Fitting an antibody to a basic, aromatic patch on a MerR-family regulator

The target is a DNA-binding transcriptional MerR regulator from Actinomycetes, and the site studied here poses a mixed chemical problem. Arginines and lysines make much of it positively charged, so a binder needs acids in the right places. Between those charges lie tyrosines, a phenylalanine and a stretch of small residues, which call for close, largely nonpolar contact. A good interface must serve both demands at once. The binder is an antibody Fv, with a heavy chain (HC) and a light chain (LC). Every structure here is modelled, and every effect on binding comes from a computed interface score, not an experiment.

Target: MAGHLQIGEVAERTGLSLRTIRYYGEVDLVSPSSRSEGGFRLYTEHDVERLQVVKRMKPLDFTLEEMREVLSVLDRLEAAGPADRADLLADLTRVRAEAEARRTRLRAKLDAAEAFLADLDRTLGA

Starting design: VH: QVQLVQSGAEVKKPGASVKVSCKASGYIFTDGDISWVRQAPGQGLEWMGVISGGGYPEYAQKLQGRVTMTTDTSTSTAYMELRSLRSDDTAVYYCARQDHKGFSVWGQGTTVTVSS VL: DIQMTQSPSSLSASVGDRVTITCRASEDISKYLSWYQQKPGKAPKLLIYAADKLETGVPSRFSGSGSGTDFTLTISSLQPEDFATYYCQQYSSTDTFGQGTKLEIK

Co-folded model of the target and the binder:
């Protein structure tokens, strides 16, 4: 079928493991768009894009429900007319602000870890 | 380069449990799957299950209820625990990294012997 | 579950022979089939993936073909170091191994 990918190629393109991709389908986060007659999961290029979004949100500790909401907004934005577009862009702006706050917290944790390593270095060298 | 190093051989009595470890190196552990495969003496390979680096397991139906697979991302280590051991669980237990090629890298194997 | 049947279960051949091993899946597995070589006391080694793709470092005398349900591993000119047991494995859904083919060198 034109434009369809099997799970092996999806894994290669996204860098996600086969088990993780299957798990995201099981929990209805990113489901395959169709199945072959033999039961193989079939993904579109759009499904791969959605998996990339999920992959990037995971390290920021977004929950499954939060990731589901972001995917929904992105999907609706593609189909939106001018009247609905502004509200959807406002929703994405809120997601960006949340992601920024989580990035700031991750940076603080990194700084604290580096300070501890510096303390250890002083003890080991002093 | 990717390496999988397993824990040492075990001798167990029937009814006991065994937990085999598989320490991974050379790749981002959370990006990969670890499968467990066993081989009884003189027999073929038997798939036991898989766990993602994120800790999402899937087990072979025959072993459901007796096996638990876990990960520890801080040490890049996967674990397989088999409970209620029987003599026919005597086998070499392998971990293997699963990717788009199938099982591209294997651990050295862990011999588990179940005898009275 | 998808069952994998290998043929033959064992064979003997001479150095230089062309050897063919087949693997049949109970359902269509597309090209998601790998071949492994296992020597006594060692872990299996990946030879071929995606039915016909040669893994890095594997000699070119090994080749794979097939799709759907029928797959073949060929060794074009058998060498003494090819004495081993060969397994096919499907990875289109859960993982299933064939029962193995023992290759003995005359």
């Amino acid at each position: 079928m034109a434009g369809h990918l099997q799970i092996g190629e999806v894994a290669e393109r996204t860098g996600l493991s086969l088990r993780t991709i299957r798990y995201y389908g099981e929990v209805d986060l990113v489901s395959p768009s169709s199945r072959s007659e033999g039961g193989f999961r079939l993904y579109t290029e759009h499904d791969v894009e959605r998996l990339q979004v999920v992959k990037r949100m995971k390290p920021l500790d977004f929950t499954l429900e939060e990731m589901r909401e972001v995917l929904s907004v992105l999907d609706r934005l593609e189909a939106a007319g001018p009247a609905d577009r502004a509200d959807l862009l406002a929703d994405l702006t809120r997601v960006r602000a949340e992601a920024e706050a989580r990035r700031t917290r991750l940076r603080a944790k990194l700084d604290a870890a580096e300070a501890f390593l510096a303390d250890l270095d002083r003890t080991l060298g002093a | 380069q990717v390496q999988l190093v397993q824990s040492g051989a075990e001798v167990k009595k029937p009814g006991a449990s065994v937990k085999v470890s598989c320490k991974a190196s050379g790749y981002i552990f959370t990006d990969g799957d670890i499968s467990w495969v066993r081989q009884a003496p003189g027999q073929g390979l038997e798939w036991m299950g898989v766990i993602s680096g994120g800790g999402y397991p899937e087990y072979a139906q025959k072993l459901q209820g007796r096996v638990t697979m876990t990960t520890d991302t801080s040490t890049s280590t996967a674990y397989m625990e088999l409970r209620s051991l029987r003599s026919d669980d005597t086998a070499v237990y392998y971990c293997a990294r699963q990717d788009h090629k199938g099982f591209s890298v294997w651990g050295q194997g862990t011999t588990v012997t179940v005898s009275s | 579950d998808i069952q994998m049947t290998q043929s033959p279960s064992s064979l003997s051949a001479s150095v230089g022979d062309r050897v063919t091993i087949t693997c049949r899946a109970s359902e269509d597995i597309s090209k998601y089939l790998s071949w492994y070589q296992q020597k006594p006391g060692k872990a299996p080694k990946l030879l071929i993936y995606a039915a016909d793709k040669l893994e890095t470092g594997v000699p070119s005398r090994f080749s794979g073909s097939g799709s759907g349900t029928d797959f073949t591993l060929t060794i074009s000119s058998l060498q003494p170091e090819d004495f081993a047991t060969y397994y096919c494995q499907q990875y289109s859904s859960t993982d299933t191994f064939g029962q193995g083919t023992k290759l003995e060198i005359k």

Numbering runs sequentially along each chain, so it differs from standard antibody schemes. In the starting model, HC Asp33 hydrogen-bonds to target Ser17 and HC Glu58 forms a salt bridge with target Arg19. HC Val50 also packs against Arg19, HC Tyr56 against target Tyr23, and HC His100 against target Glu12. On the light chain, Ser30 meets target Phe40 and Tyr32 meets target Gly8. Each mutant below is compared with the current lead, which at first is this design.

The first mutant joined two heavy-chain swaps, Gly32Asn + Tyr56Val. Gly32, in CDR-H1, had no steady target contact, while Tyr56, in CDR-H2, packed on target Tyr23. The pair ranked about the same, so the lead stayed. Asn32 found no steady contact either. Val56 still packed on Tyr23, and its backbone hydrogen-bonded to target Arg19 in a shifted pose. The smaller side chain probably gave up some aromatic surface, with the new contacts making up for it.

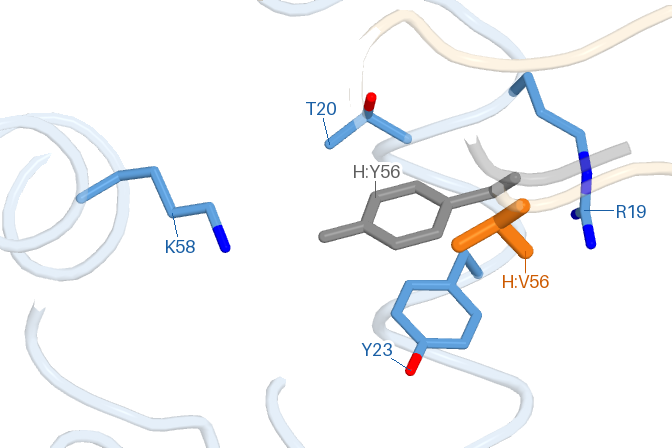
HC Tyr56Val, with the old side chain in gray, the new one in orange, and target Arg19, Thr20, Tyr23 and Lys58 in blue. The close-ups each come from a single predicted structure, whose polar contacts are dashed; the text goes by what most predictions agree on, which may be fewer bonds.

Next came HC Asp33Tyr, in CDR-H1, replacing the acid that hydrogen-bonded to target Ser17. This mutant ranked far worse and was dropped. The model could not place it reliably, so its contacts are unknown. A likely reason is that a bulky ring replaced a compact, charged side chain in a polar spot.

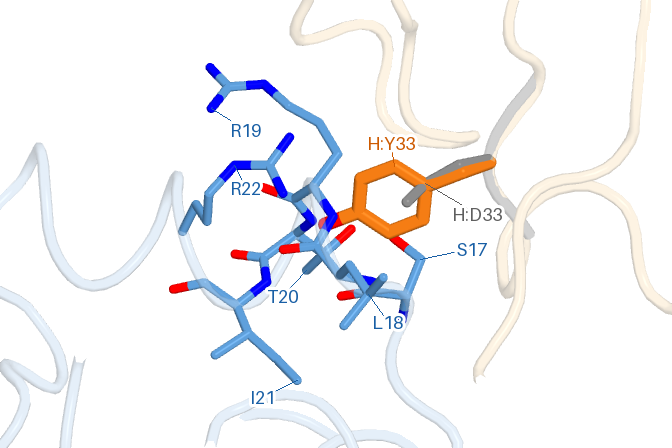
HC Asp33Tyr laid onto the earlier design's pose, with target Ser17, Leu18, Arg19, Thr20, Ile21 and Arg22.

The same position changed again in HC Asp33Ile + Glu58Tyr. Here Asp33 held Ser17 and Glu58, in CDR-H2, held target Arg19 through a salt bridge. The double mutant ranked far worse, again without a dependable pose, and the lead stayed. Both swaps removed a negative charge near a basic patch, which may be the cause, though the pair cannot show which loss mattered more.

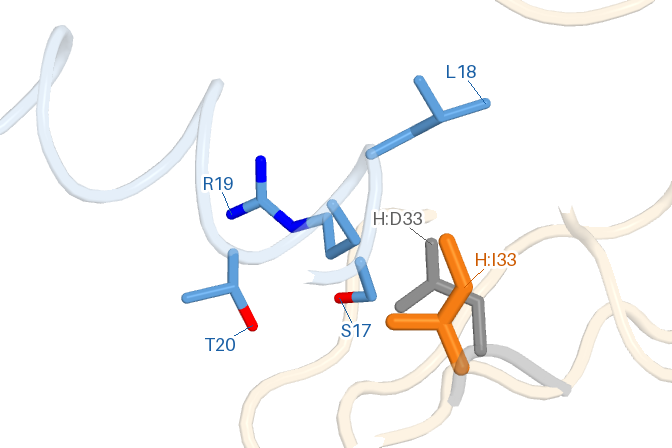
HC Asp33Ile laid onto the earlier design's pose, with target Ser17, Leu18, Arg19 and Thr20.

LC Ser93Glu placed an acid in CDR-L3, where the serine had only grazed target Arg22. It ranked about the same and was not carried forward. In the model, Glu93 packed on target Phe40, made a salt bridge with target Arg41 and hydrogen-bonded to Arg22 through its backbone. Those contacts look useful on paper, and they don't explain why the ranking failed to move.

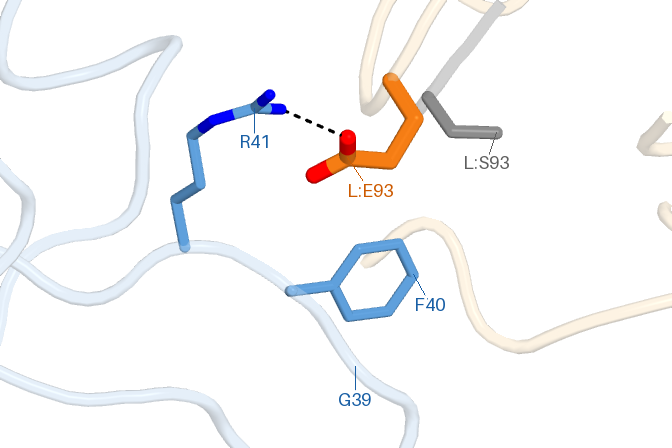
LC Ser93Glu beside target Gly39, Phe40 and Arg41.

HC Asp31Ser changed a CDR-H1 residue that lay only lightly against target Gly15 and Leu16. The mutant ranked about level with the lead, which was kept. Ser31 made just a faint contact with Gly15, and the pose shifted. Since neither side chain did much at the interface, little change is unsurprising.

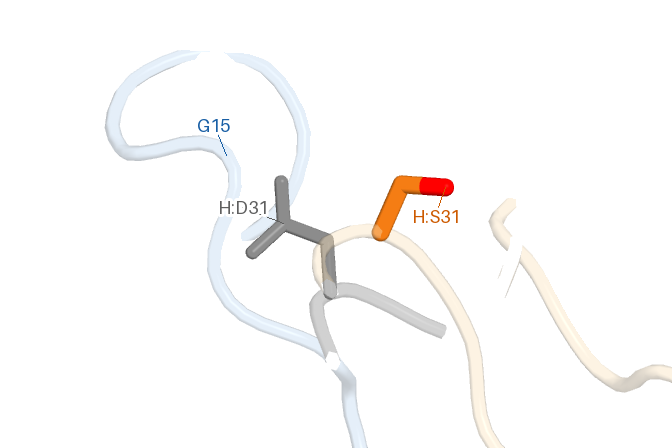
HC Asp31Ser near target Gly15.

LC Ser92Tyr altered the neighboring CDR-L3 position, where the serine had no steady target contact. This one ranked better and became the current lead. Tyr92 packed on target Phe40, and its backbone hydrogen-bonded to target Arg22. The likely gain is aromatic surface set against an exposed aromatic residue.

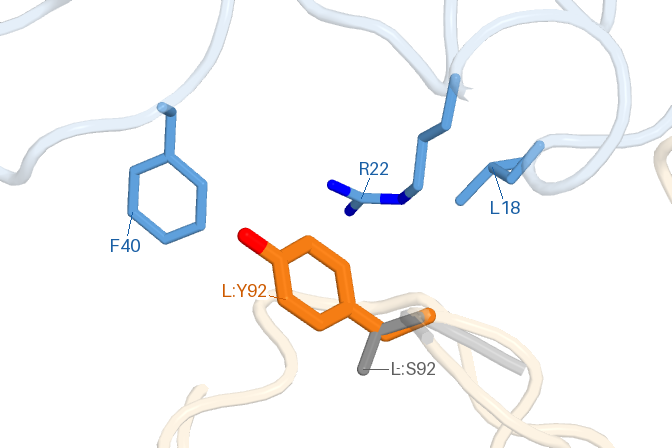
LC Ser92Tyr, with the old binder laid onto the new pose, beside target Leu18, Arg22 and Phe40.

On that new lead, HC Asp33Gly removed the side chain that hydrogen-bonded to target Ser17 and Thr20. The mutant ranked far worse, and the lead stayed. No reliable pose emerged. Glycine has no side chain to replace the lost polar contacts, and it may also loosen the loop.

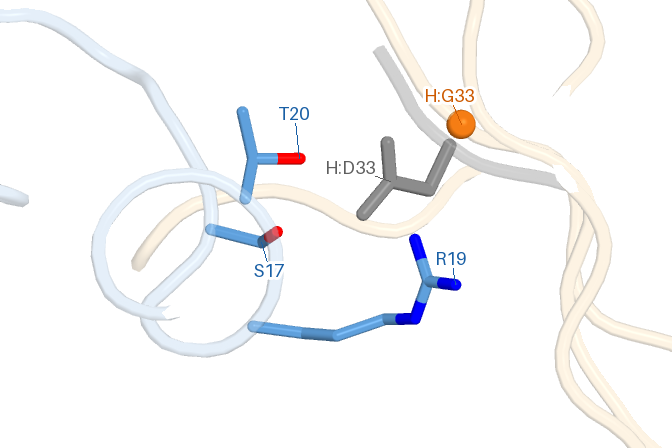
HC Asp33Gly laid onto the earlier design's pose, with target Ser17, Arg19 and Thr20.

HC Ser52Asp brought an acid into CDR-H2, where the serine lightly touched target Thr20. It ranked about the same, leaving the lead in place. Asp52 made only slight contact with target Arg19 and Tyr23. A negative charge near an arginine sounds helpful, but the model showed no salt bridge, which may be why nothing was gained.

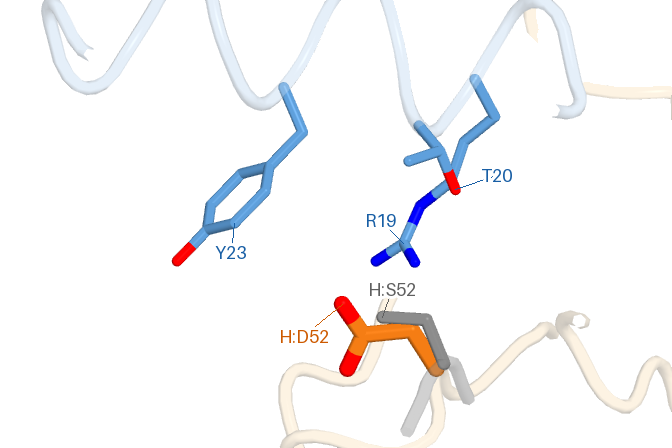
HC Ser52Asp beside target Arg19, Thr20 and Tyr23.

HC Val50Lys + Ser52Glu changed two CDR-H2 residues: Val50 packed on target Arg19, and Ser52 brushed Thr20. The pair ranked worse and was set aside. Glu52 did gain a hydrogen bond to target Tyr24 and a salt bridge with target Lys58, while Lys50 still packed on Arg19. LC Ser30, however, lost its contact with Phe40. Placing lysine against arginine sets like charges together, a plausible cost, but the two swaps were not separated.

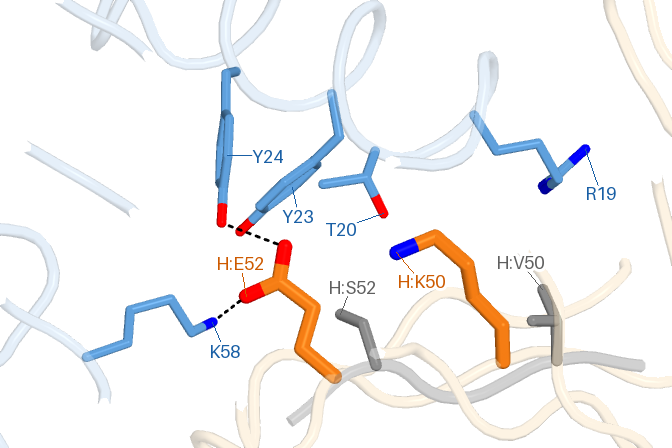
HC Val50Lys and Ser52Glu, with target Arg19, Thr20, Tyr23, Tyr24 and Lys58.

HC Tyr56Met + LC Tyr49Lys reached across both chains. HC Tyr56 now made light contact with target Arg19 and Tyr23, and LC Tyr49, a framework residue, lay lightly against target Glu12. The mutant ranked far worse, and the lead stayed. With no trustworthy pose, the contacts cannot explain so large a drop or assign it to either swap.

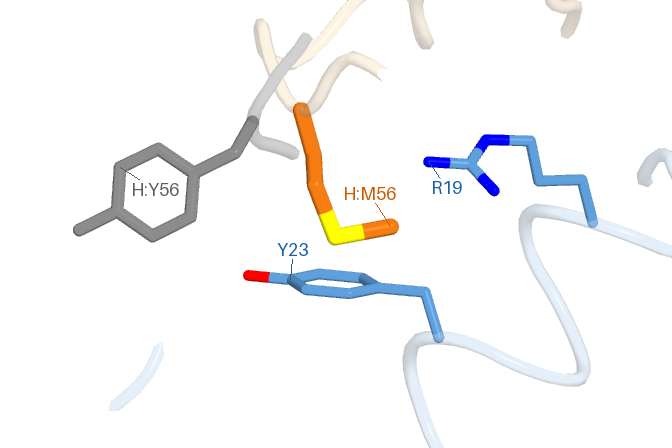
HC Tyr56Met, with target Arg19 and Tyr23.

HC Asp31Leu + His100Trp changed CDR-H1 and CDR-H3. Asp31 packed on target Lys55, and His100 on target Ala11, Glu12 and Gly15. The pair ranked better and became the current lead. Leu31 reached Leu16, Lys55 and Lys58, while Trp100 kept the same three neighbors as histidine. Larger nonpolar surfaces probably helped, but the gain belongs to the pair.

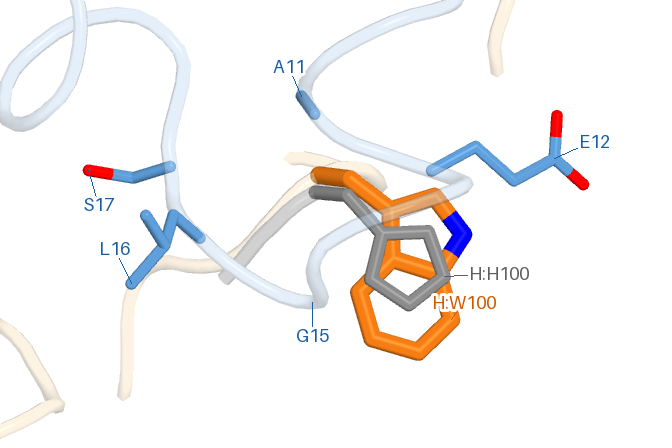
HC His100Trp against target Ala11, Glu12, Gly15, Leu16 and Ser17.

HC Leu31Asp + Glu58Tyr followed. Leu31 packed on target Leu16, Lys55 and Lys58, and Glu58 held its salt bridge with Arg19. The double mutant ranked worse and was not kept. Asp31 formed a salt bridge with Lys55, while Tyr58 packed on Arg19 without the ionic link. One ionic contact was gained and another lost, along with nonpolar surface at position 31, and the pair leaves their shares unresolved.

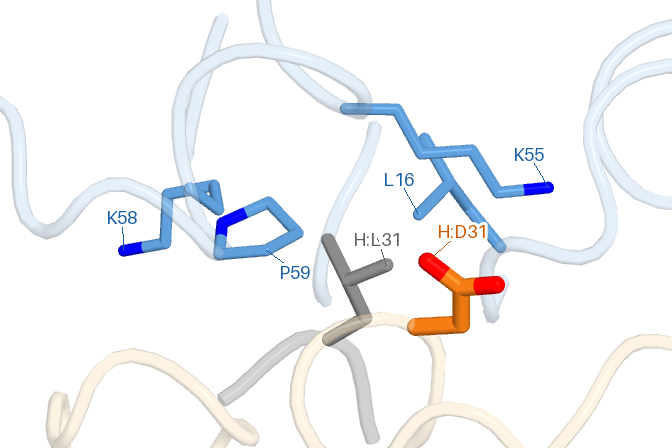
HC Leu31Asp beside target Leu16, Lys55, Lys58 and Pro59.

HC Gly54Asp + Tyr56Pro changed the tip of CDR-H2. Gly54 had no steady contact. Tyr56 packed on target Arg19 and Tyr23, hydrogen-bonded to target Glu26, and made a backbone hydrogen bond to Arg19. The mutant ranked better and became the current lead. Asp54 packed on Tyr23, Tyr24 and Lys58, with a hydrogen bond to Tyr24 and a salt bridge with Lys58. Pro56 kept only the backbone bond. The new acid facing a lysine is a likely contributor, though proline's share is unknown.

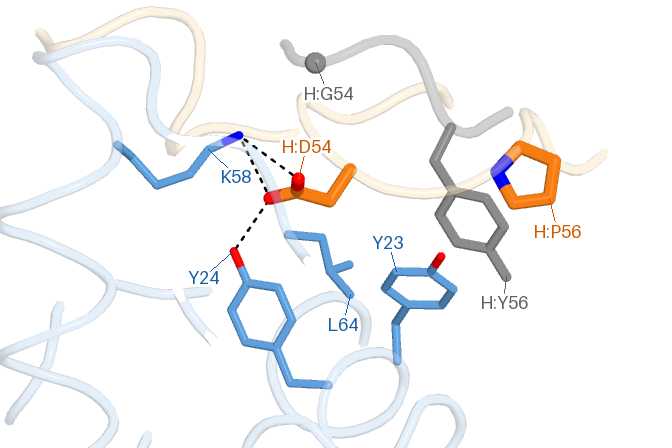
HC Gly54Asp and Tyr56Pro, with the old binder laid onto the new pose, beside target Tyr23, Tyr24, Lys58 and Leu64.

HC Leu31Asp was then tried alone on this lead, where Leu31 packed on target Lys55 and Lys58. It ranked worse, so leucine stayed. Asp31 made no steady contact this time, and nearby HC Ile28 lost its packing on target Pro59. Leucine's nonpolar surface seems to suit this spot better than aspartate's charge, even between lysines.

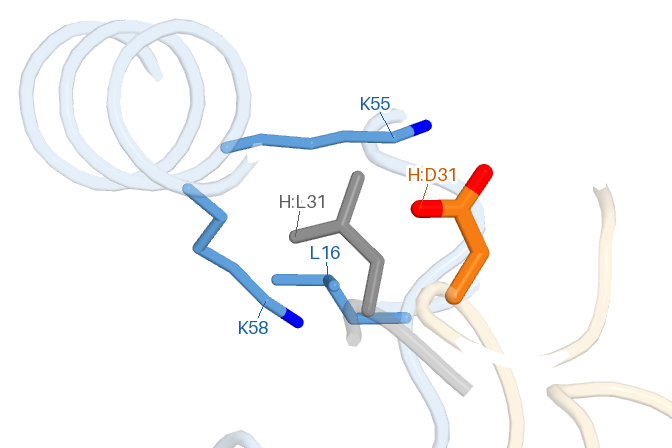
HC Leu31Asp near target Leu16, Lys55 and Lys58.

HC Asp33Gly + Trp100Ala removed two larger side chains: Asp33 hydrogen-bonded to Ser17 and Thr20, and Trp100 packed on Ala11, Glu12 and Gly15. The pair ranked far worse, and the lead stayed. Gly33 held nothing steadily, Ala100 touched only Ala11, and HC Ser52 lost a hydrogen bond to Arg19. Lost polar contact and lost aromatic surface both fit the result; the cost of the alanine alone is unknown.

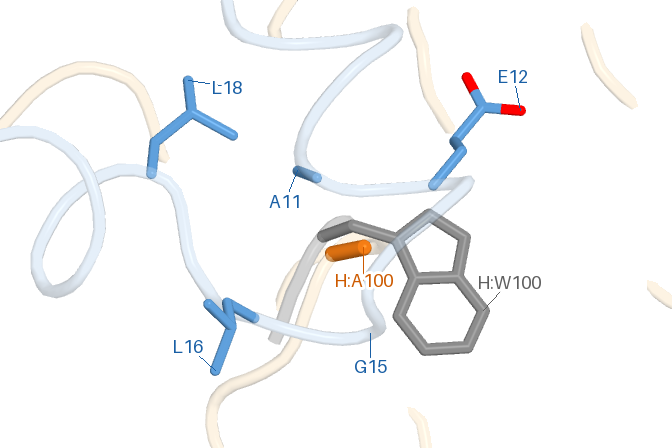
HC Trp100Ala, with target Ala11, Glu12, Gly15, Leu16 and Leu18.

HC Asp54Glu + Gly55Leu lengthened one CDR-H2 side chain and added another. Asp54 engaged Tyr23, Tyr24 and Lys58, while Gly55 just met Tyr23. The mutant ranked worse and went no further. Glu54 kept the salt bridge with Lys58 but lost the tyrosine contacts. Leu55 packed on Arg19, Thr20 and Tyr23, yet Ser52 lost its bond to Arg19. The longer acid may fit less well, but the added leucine clouds that reading.

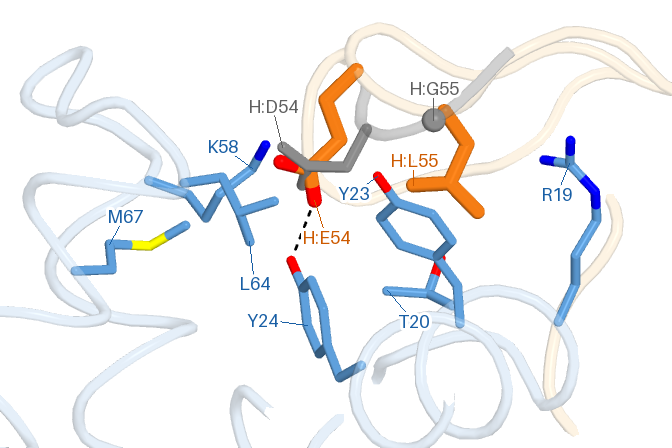
HC Asp54Glu and Gly55Leu, with target Arg19, Thr20, Tyr23, Tyr24, Lys58, Leu64 and Met67.

HC Ile28Leu + Ser52Tyr changed CDR-H1 and CDR-H2. Ile28 packed on target Pro59, and Ser52 hydrogen-bonded to Arg19. The pair ranked far worse, and the lead stood. Tyr52 packed on Arg19 without that hydrogen bond, Leu28 had no steady contact, and Leu31 lost Lys55. The bulk of tyrosine may have disturbed the neighboring contacts, though either swap could be involved.

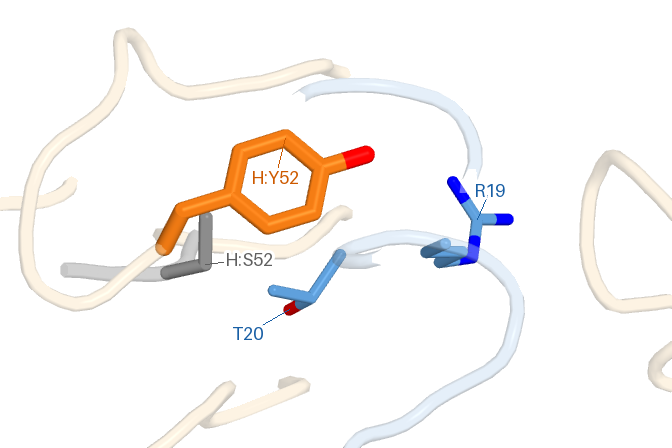
HC Ser52Tyr beside target Arg19 and Thr20.

The overall best is therefore the lead set by HC Gly54Asp + Tyr56Pro, which also carries HC Asp31Leu, HC His100Trp and LC Ser92Tyr. It ranked far better than the starting design, with moderate confidence in its predicted interface.

Final design: VH: QVQLVQSGAEVKKPGASVKVSCKASGYIFTLGDISWVRQAPGQGLEWMGVISGDGPPEYAQKLQGRVTMTTDTSTSTAYMELRSLRSDDTAVYYCARQDWKGFSVWGQGTTVTVSS VL: DIQMTQSPSSLSASVGDRVTITCRASEDISKYLSWYQQKPGKAPKLLIYAADKLETGVPSRFSGSGSGTDFTLTISSLQPEDFATYYCQQYYSTDTFGQGTKLEIK

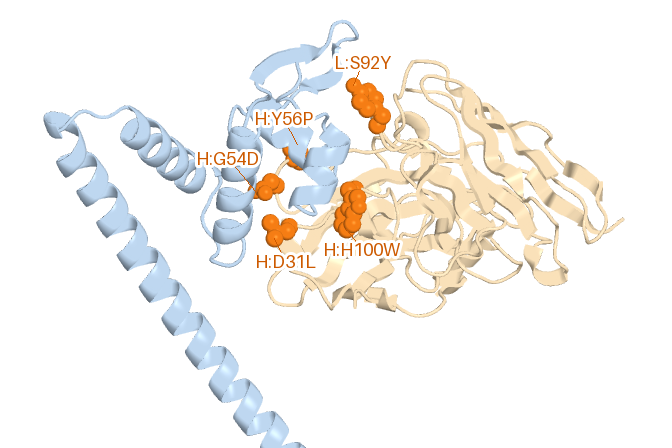
The whole final complex, with the target in pale blue, the binder in pale orange, and the side chains that differ from the start as orange spheres.

What does this target want from a binder? The predictions most firmly favor a compact acid at HC 33, beside target Ser17 and Thr20: tyrosine and glycine each ranked far worse alone. They favor leucine at HC 31, over target Lys55 and Lys58, and a tyrosine at LC 92, against Phe40. Both preferences have support from single swaps.

Other lessons are more tentative because edits came together. A large aromatic at HC 100 suits target Ala11, Glu12 and Gly15, and an aspartate at HC 54 suits Lys58 and its tyrosine neighbors. Glutamate at HC 58 pairs with Arg19, and both mutants that replaced it with tyrosine ranked lower, each alongside another swap. At HC 52, small serine looks safest: aspartate changed nothing, while glutamate and tyrosine appeared only in losing pairs. HC 56 tolerated valine and proline in their pairings, so its side chain may matter less than its backbone contact with Arg19.

What to avoid, on these predictions, is losing the acid at HC 33, trading the leucine at HC 31 for charge, or assuming that any new salt bridge will help. Several mutants gained one and still ranked no better.